# A nanobody on the helical face of a VapC toxin

The surface covered by this nanobody is formed mainly by helices of a VapC family toxin from Nitriliruptoria, part of a type II toxin-antitoxin system. Arginines and aspartates lie there alongside hydrophobic side chains. Predicted interface scores underlie every statement about binding, so structures and outcomes alike are computed, not measured.

Target sequence: MTLLIDTSVIMYAGGAAHPHREACRAVLQQVADGHLDAVVSTEVVQEILHRFSRGDRDIGVRMARSVLDLFGTLVPVDRAVMADATVRFRSAAELSARDALHAATCAVHGLEAIVSVDTDFDGLPDVRRVPPEALDQRH

Starting nanobody: QVQLVESGGGLVQVGGSLRLSCVVSGSDFSLEAVGWYRQAPGKRREMVADIFARGGTEYAGSVKGRFTISRDNAKKTSYLQMNNVKPEDTGVYYCRLLLLGNYWGQGTQVTVSS

Folding the sequences together gives this model.
Amino acid sequence: MTLLIDTSVIMYAGGAAHPHREACRAVLQQVADGHLDAVVSTEVVQEILHRFSRGDRDIGVRMARSVLDLFGTLVPVDRAVMADATVRFRSAAELSARDALHAATCAVHGLEAIVSVDTDFDGLPDVRRVPPEALDQRH
Amino acid sequence: QVQLVESGGGLVQVGGSLRLSCVVSGSDFSLEAVGWYRQAPGKRREMVADIFARGGTEYAGSVKGRFTISRDNAKKTSYLQMNNVKPEDTGVYYCRLLLLGNYWGQGTQVTVSS
């Protein structure tokens, strides 16, 4: 089963100490080792660059390049994904535009699960959230 | 704690070669992106080369074809092979971790003499 990795996993892995950080790092380590069948969407790169647009832009570029290096397959955010995302955004008042886009990416590309720390995905009937901790195999 | 230690700097003649090493401790090195940067006197620190976890590389235009970055994950070490060095390559060379935090080494001096 191929998993879609949410931007939050990357951000927590590279961020300050936090309860989710080590589990997010373990997920990325499994991807790097070839032990996890996972993809990111093309949107993840945009989200990273956006996050660093008012900060250290070099960190943003390097993080985005690391994601491109780490993940062999990017799934496209195309017209079908965007159309589906608008329907989800209208229907789910608590779902951010970014999270609607990731849910739509799963639905359009036939991905049944998203790895994310964002519990907003738990309320969606056609996308299963997998918390990073559920994939932590270091023990 | 994360520590980066550069070594291998020194005096090298124009057209010569030098190999720098960066040993990393206290991190998940196999996941990290490693960057080499340099700072010439009176100038800002600039990117020289990056190597990513799966071996992808990027180079500054001024060093492309002359410098080669590599990594040895078993030794938690990155190398910068500097060939055909020019006077403009003189400066302090730093390694840096980029993905799991923003960490810098202390630097190693490279001086290119004619």

Residues are numbered sequentially along each chain, not by an antibody scheme. Target residues are always labelled as such, and all others belong to the nanobody. Each candidate was made from, and compared with, the best design so far, called the baseline.

## The edge of CDR1 and the tip of CDR3

The first candidate, D28N in CDR1, was predicted to boost binding. The aspartate had sat close to the like charge of target E22, whereas the asparagine only grazed target R25 and Q29. The gain probably came from removing repulsion, and N28 entered the baseline.

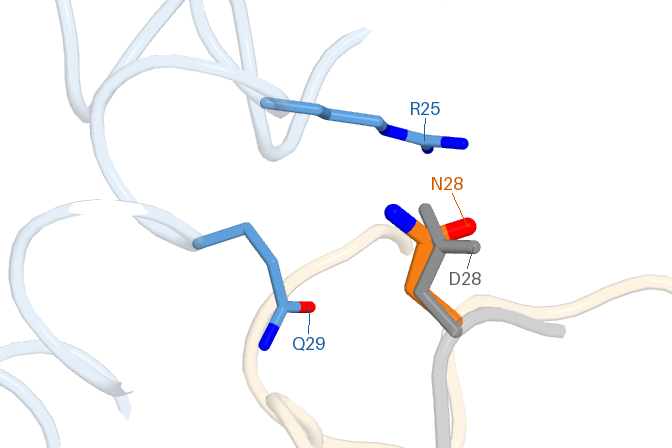
D28N beside target R25 and Q29, with the old side chain in gray, the new one in orange and target residues in blue. These views use one predicted model apiece and draw its polar contacts as dashes; the description keeps to bonds found in a majority of the models.

G56F+L100H+G101R ranked far worse and was dropped. G56 in CDR2 had lain just against target D69. In CDR3, L100 had packed against target A13 and R25, and G101 had brushed target G14. The model could not place the mutant reliably. Large side chains replacing two glycines may have crowded the interface, but no single mutation could be blamed.

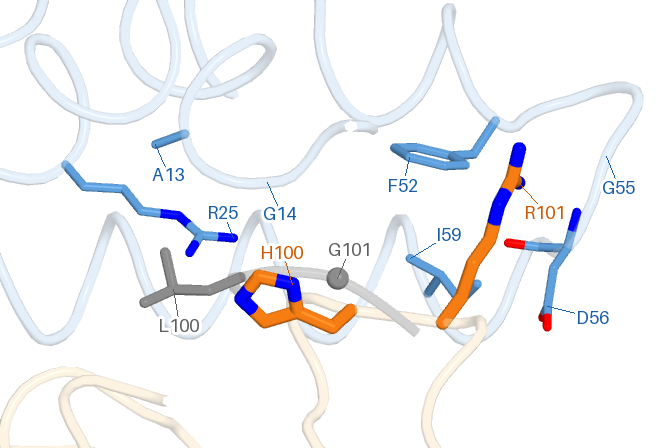
L100H and G101R, laid onto the earlier pose, near target A13, G14, R25 and I59.

## Around target R62 and its neighboring helices

A33V+E58D+L98G scored far above the baseline. In CDR1, A33 had hardly reached target S66, while V33 packed against target R62 and hydrogen-bonded to it through the backbone. In CDR3, G98 exchanged the leucine's packing on that arginine for a backbone hydrogen bond. D58 in CDR2 kept the salt bridge to target R65, and E32 gained one to target R25. Removing the leucine may have let the loops settle around target R62, although this comparison could not divide the credit. All three mutations were carried forward.

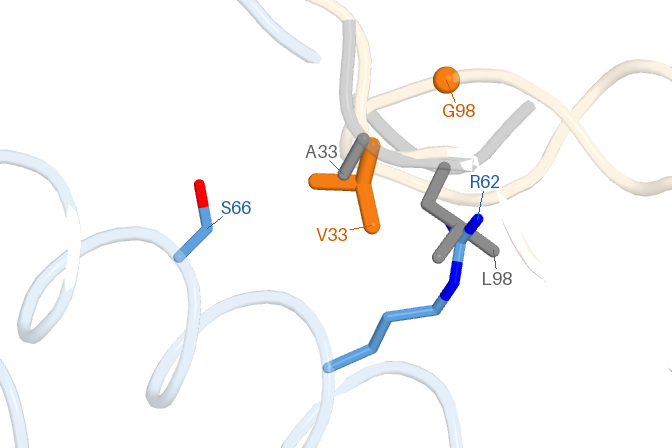
L98G and A33V near target R62 and S66, with the old binder laid onto the new pose.

The CDR1 candidate L31K+E32I+V33L was predicted to impair binding severely, and it yielded no dependable pose. L31 had rested against target R25, L28, Q29 and L70, E32 had paired with target R25, and V33 had packed on target R62. A lysine on a partly hydrophobic patch beside an arginine was a plausible liability, though only one of several.

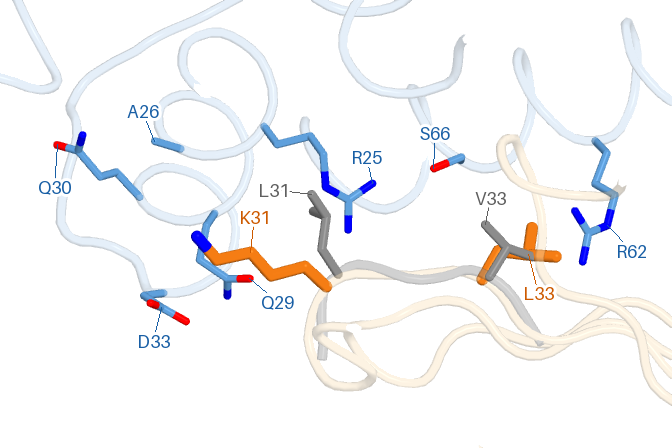
L31K and V33L, laid onto the earlier pose, near target R25, Q29, R62 and S66.

L31F+D50N+F52M ranked worse than the baseline. F31 kept most of the leucine's contacts but missed target L70. In CDR2, M52 still packed against target R65, S66 and D69, while neutral N50 gave up the aspartate's salt bridge and packing with target R62. The lost charge pair was a reasonable suspect, but it was not tested alone.

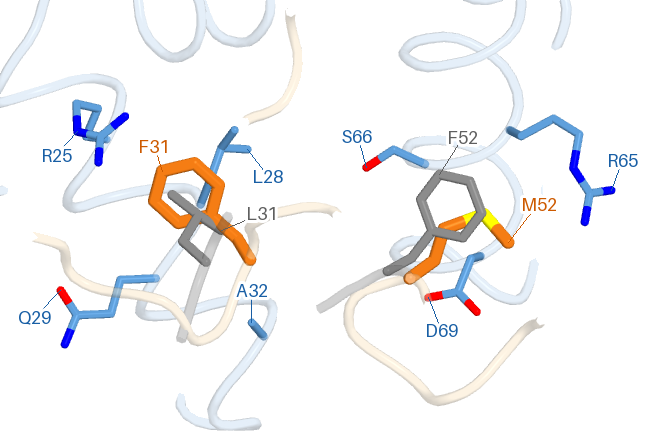
L31F and F52M among target R25, L28, Q29, R65, S66 and D69.

The reversion G98L was expected to hurt binding greatly. Leucine again packed on target R62, but the backbone hydrogen bonds from positions 98 and 33 to that arginine disappeared, as did the salt bridge between E32 and target R25. This single change showed that glycine mattered in this baseline, probably because it left room for the arginine. G98 stayed.

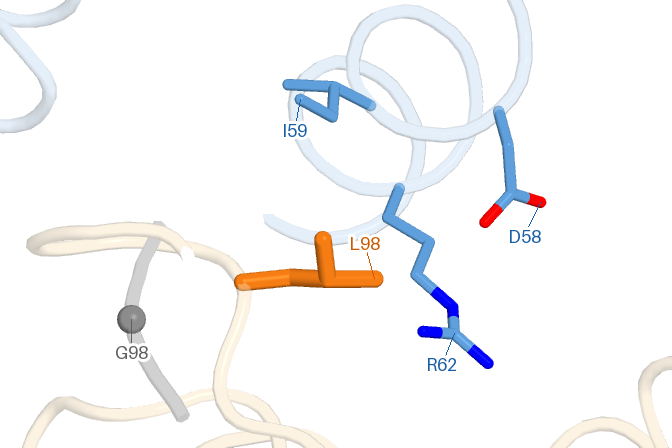
G98L beside target D58, I59 and R62.

With R54Y+G56A+G98S, the design scored far below the baseline and had no trustworthy pose. R54 in CDR2 had packed against target A32, D69 and L70. The backbones of R54 and G56 had hydrogen-bonded to target D69, and that of G98 to target R62. Even small side chains might have disturbed these close approaches, but the loss of the arginine could equally have been responsible.

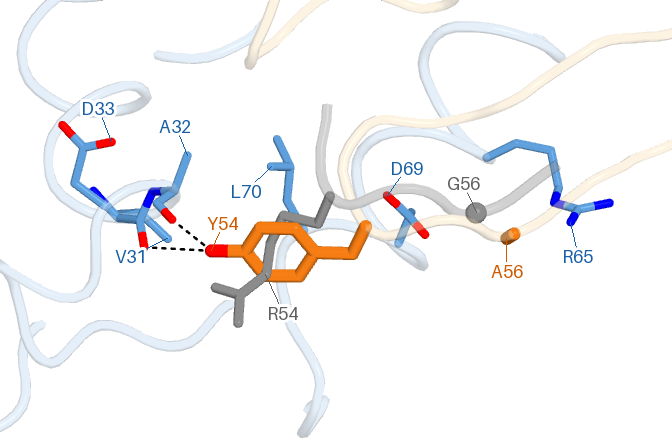
R54Y and G56A near target V31, A32, D69 and L70.

## CDR1 and the flanks of CDR3

N28T left predicted binding essentially unchanged. In this baseline N28 hydrogen-bonded to target Q29, whereas threonine only skimmed target R25. That bond therefore seemed dispensable, consistent with the idea that position 28 mainly needed to lose its negative charge. N28 was retained.

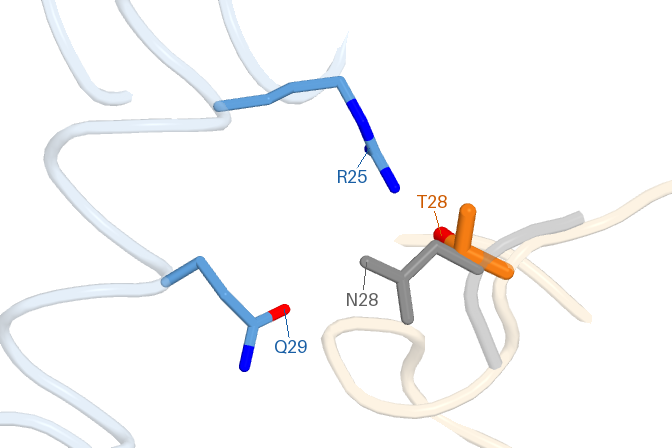
N28T next to target R25 and Q29.

E32S+V34I+N102D was predicted to improve binding. S32 gave up the salt bridge to target R25, and I34 made only a glancing contact with target R62. In CDR3, N102 had lacked a steady partner, while D102 packed on target I59, though close to the like charge of target D56. Elsewhere, R96 regained a salt bridge to target D56, L99 packed on target S66 and L100 on target A13, while V33 lost its backbone bond to target R62. Better seating of CDR3 may have outweighed the losses, but the mutated residues' own contacts did not clearly explain the gain. This candidate became the baseline.

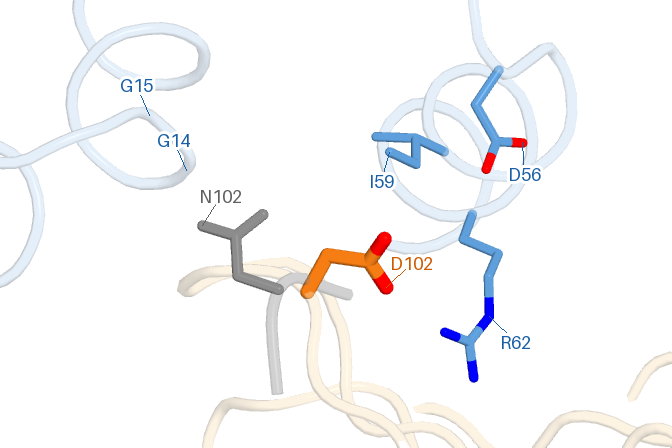
N102D near target D56, I59 and R62.

V33A+D58E+G98Q ranked far worse. A33 barely reached target R62, on which the valine had packed, and E58 preserved the salt bridge to target R65. Whereas G98 now only grazed target R62, Q98 packed against and hydrogen-bonded to both target I59 and R62. However, D50 stopped packing on target R62, and R96 lost its salt bridge to target D56. As with leucine, a side chain at position 98 may have displaced more useful contacts than it supplied, although the accompanying mutations left this uncertain.

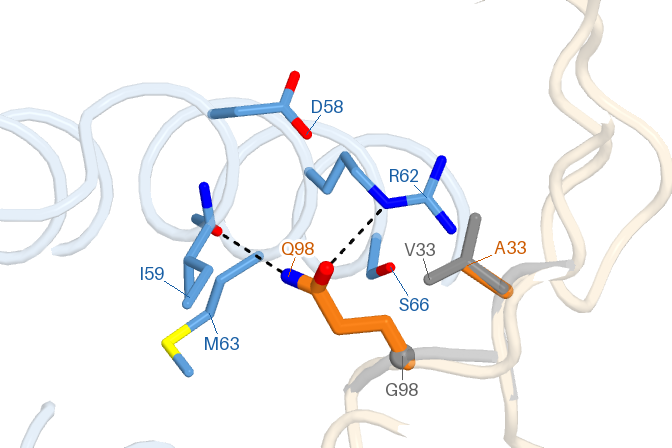
G98Q and V33A around target I59, R62 and S66.

## CDR2 and the tip of CDR3

N28H+F52Y+A53Y was predicted to diminish binding sharply. H28 hydrogen-bonded to target E22 and R25 in place of target Q29, and Y53 kept the alanine's backbone bond to target D69. Y52 still lay on target R65, S66 and D69 but lacked the phenylalanine's contact with target R62. Packing by L31, D50 and framework residue Y37 also receded, suggesting that the added bulk shifted the nanobody.

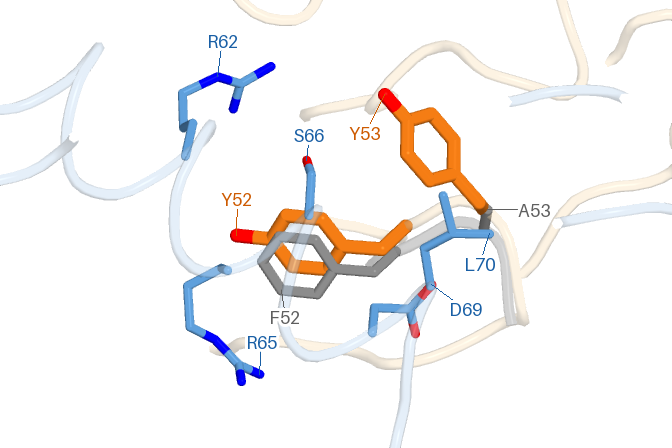
F52Y and A53Y along target R62, R65, S66, D69 and L70.

L100E scored below the baseline. The leucine had packed against target A13 and R25, with a backbone hydrogen bond to the latter. Glutamate formed no salt bridge with that arginine. It lay instead against target G15, F52 and I59, bonding backbone to backbone with target G14, while L31 lost target L70 and R54 stopped packing on target D69. The original site appeared to suit a hydrophobic side chain better.

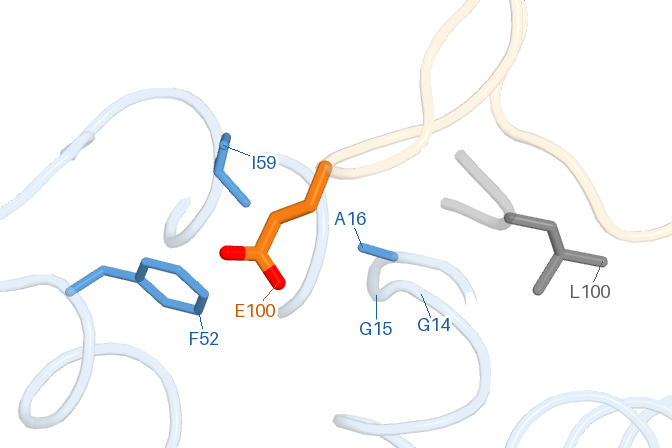
L100E near target G14, G15, F52 and I59, with the old binder laid onto the new pose.

On its own, F52L was expected to hurt binding substantially. The phenylalanine ring had spanned target R62, R65, S66 and D69, but leucine reached only target R65 and D69. The backbone bond from G56 to target D69 also vanished. Hydrophobicity alone seemed insufficient here, perhaps because a flat ring fitted better along the helix and its arginines.

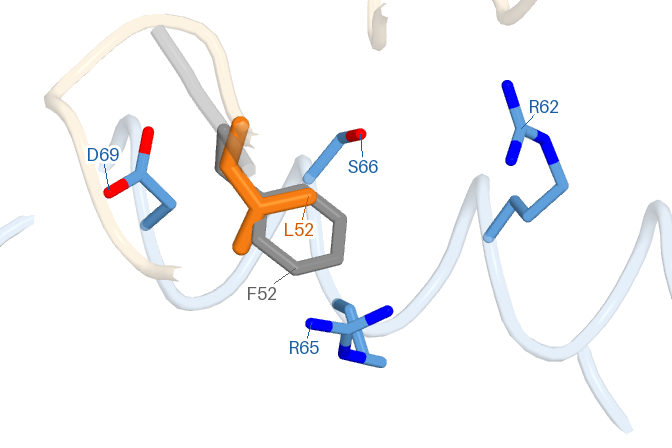
F52L against target R62, R65, S66 and D69.

F52W+G55Y+G56D ranked far below the baseline, with no credible placement on the target. It enlarged the ring that had lain along the helix and replaced two glycines next to target D69, one grazing it and one hydrogen-bonded to it. Crowding was a possible cause, as was repulsion between the new aspartate and target D69.

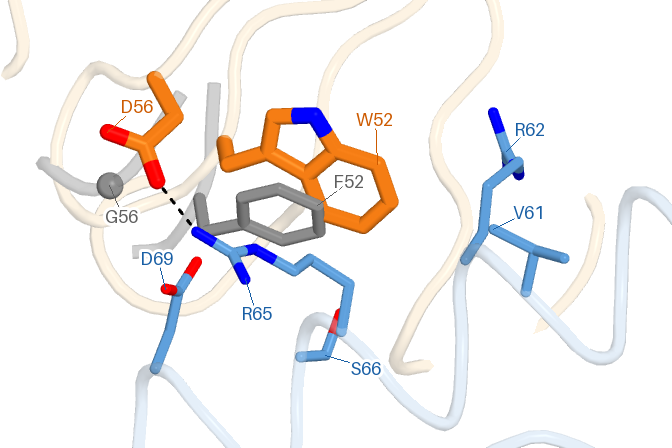
F52W and G56D near target R62, R65, S66 and D69.

F52G+G56A+L100A was predicted to impair binding greatly, and its pose was likewise unresolved. It removed the ring covering target R62 through D69, shortened the leucine on target A13 and R25, and added a methyl group beside target D69. Lost packing at separate sites probably contributed, but the effects could not be separated.

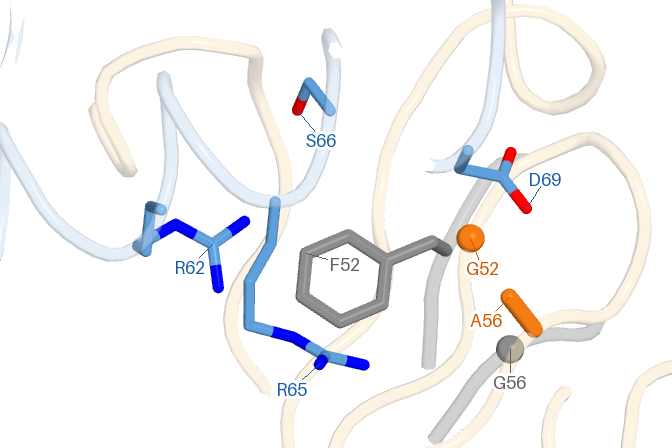
F52G and G56A near target R62, R65, S66 and D69.

## The interface as a whole

The best design carried D28N+E32S+A33V+V34I+E58D+L98G+N102D. It ranked far better than the starting nanobody, and its predicted interface was confident.

Final nanobody: QVQLVESGGGLVQVGGSLRLSCVVSGSNFSLSVIGWYRQAPGKRREMVADIFARGGTDYAGSVKGRFTISRDNAKKTSYLQMNNVKPEDTGVYYCRLGLLGDYWGQGTQVTVSS

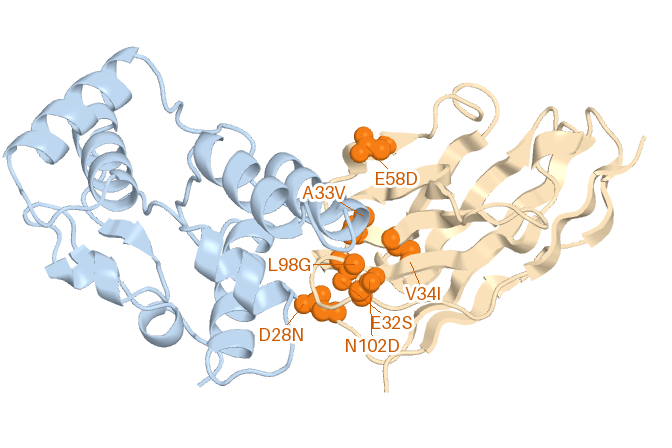
The final complex, with the target in pale blue, the nanobody in pale orange and side chains that differ from the start as orange spheres.

The predictions favored a binder fitted closely around target R62. The clearest evidence, from single mutations, supported phenylalanine at position 52, glycine at 98, leucine over glutamate at 100, and a neutral residue at 28.

Other features were supported only by contacts and combined mutations. L31 and V33 supplied compact hydrophobic packing, while D50, D58 and R96 paired with target R62, R65 and D56, respectively. R54 lay across target A32, D69 and L70, and the CDR2 backbone, including G56, hydrogen-bonded to target D69.

The predictions argued against negative charge at positions 28 and 100, added bulk at 98 and replacement of the ring at 52. More tentatively, they disfavored enlarging the CDR2 glycines. New contacts were no advantage in themselves when the surrounding fit was lost.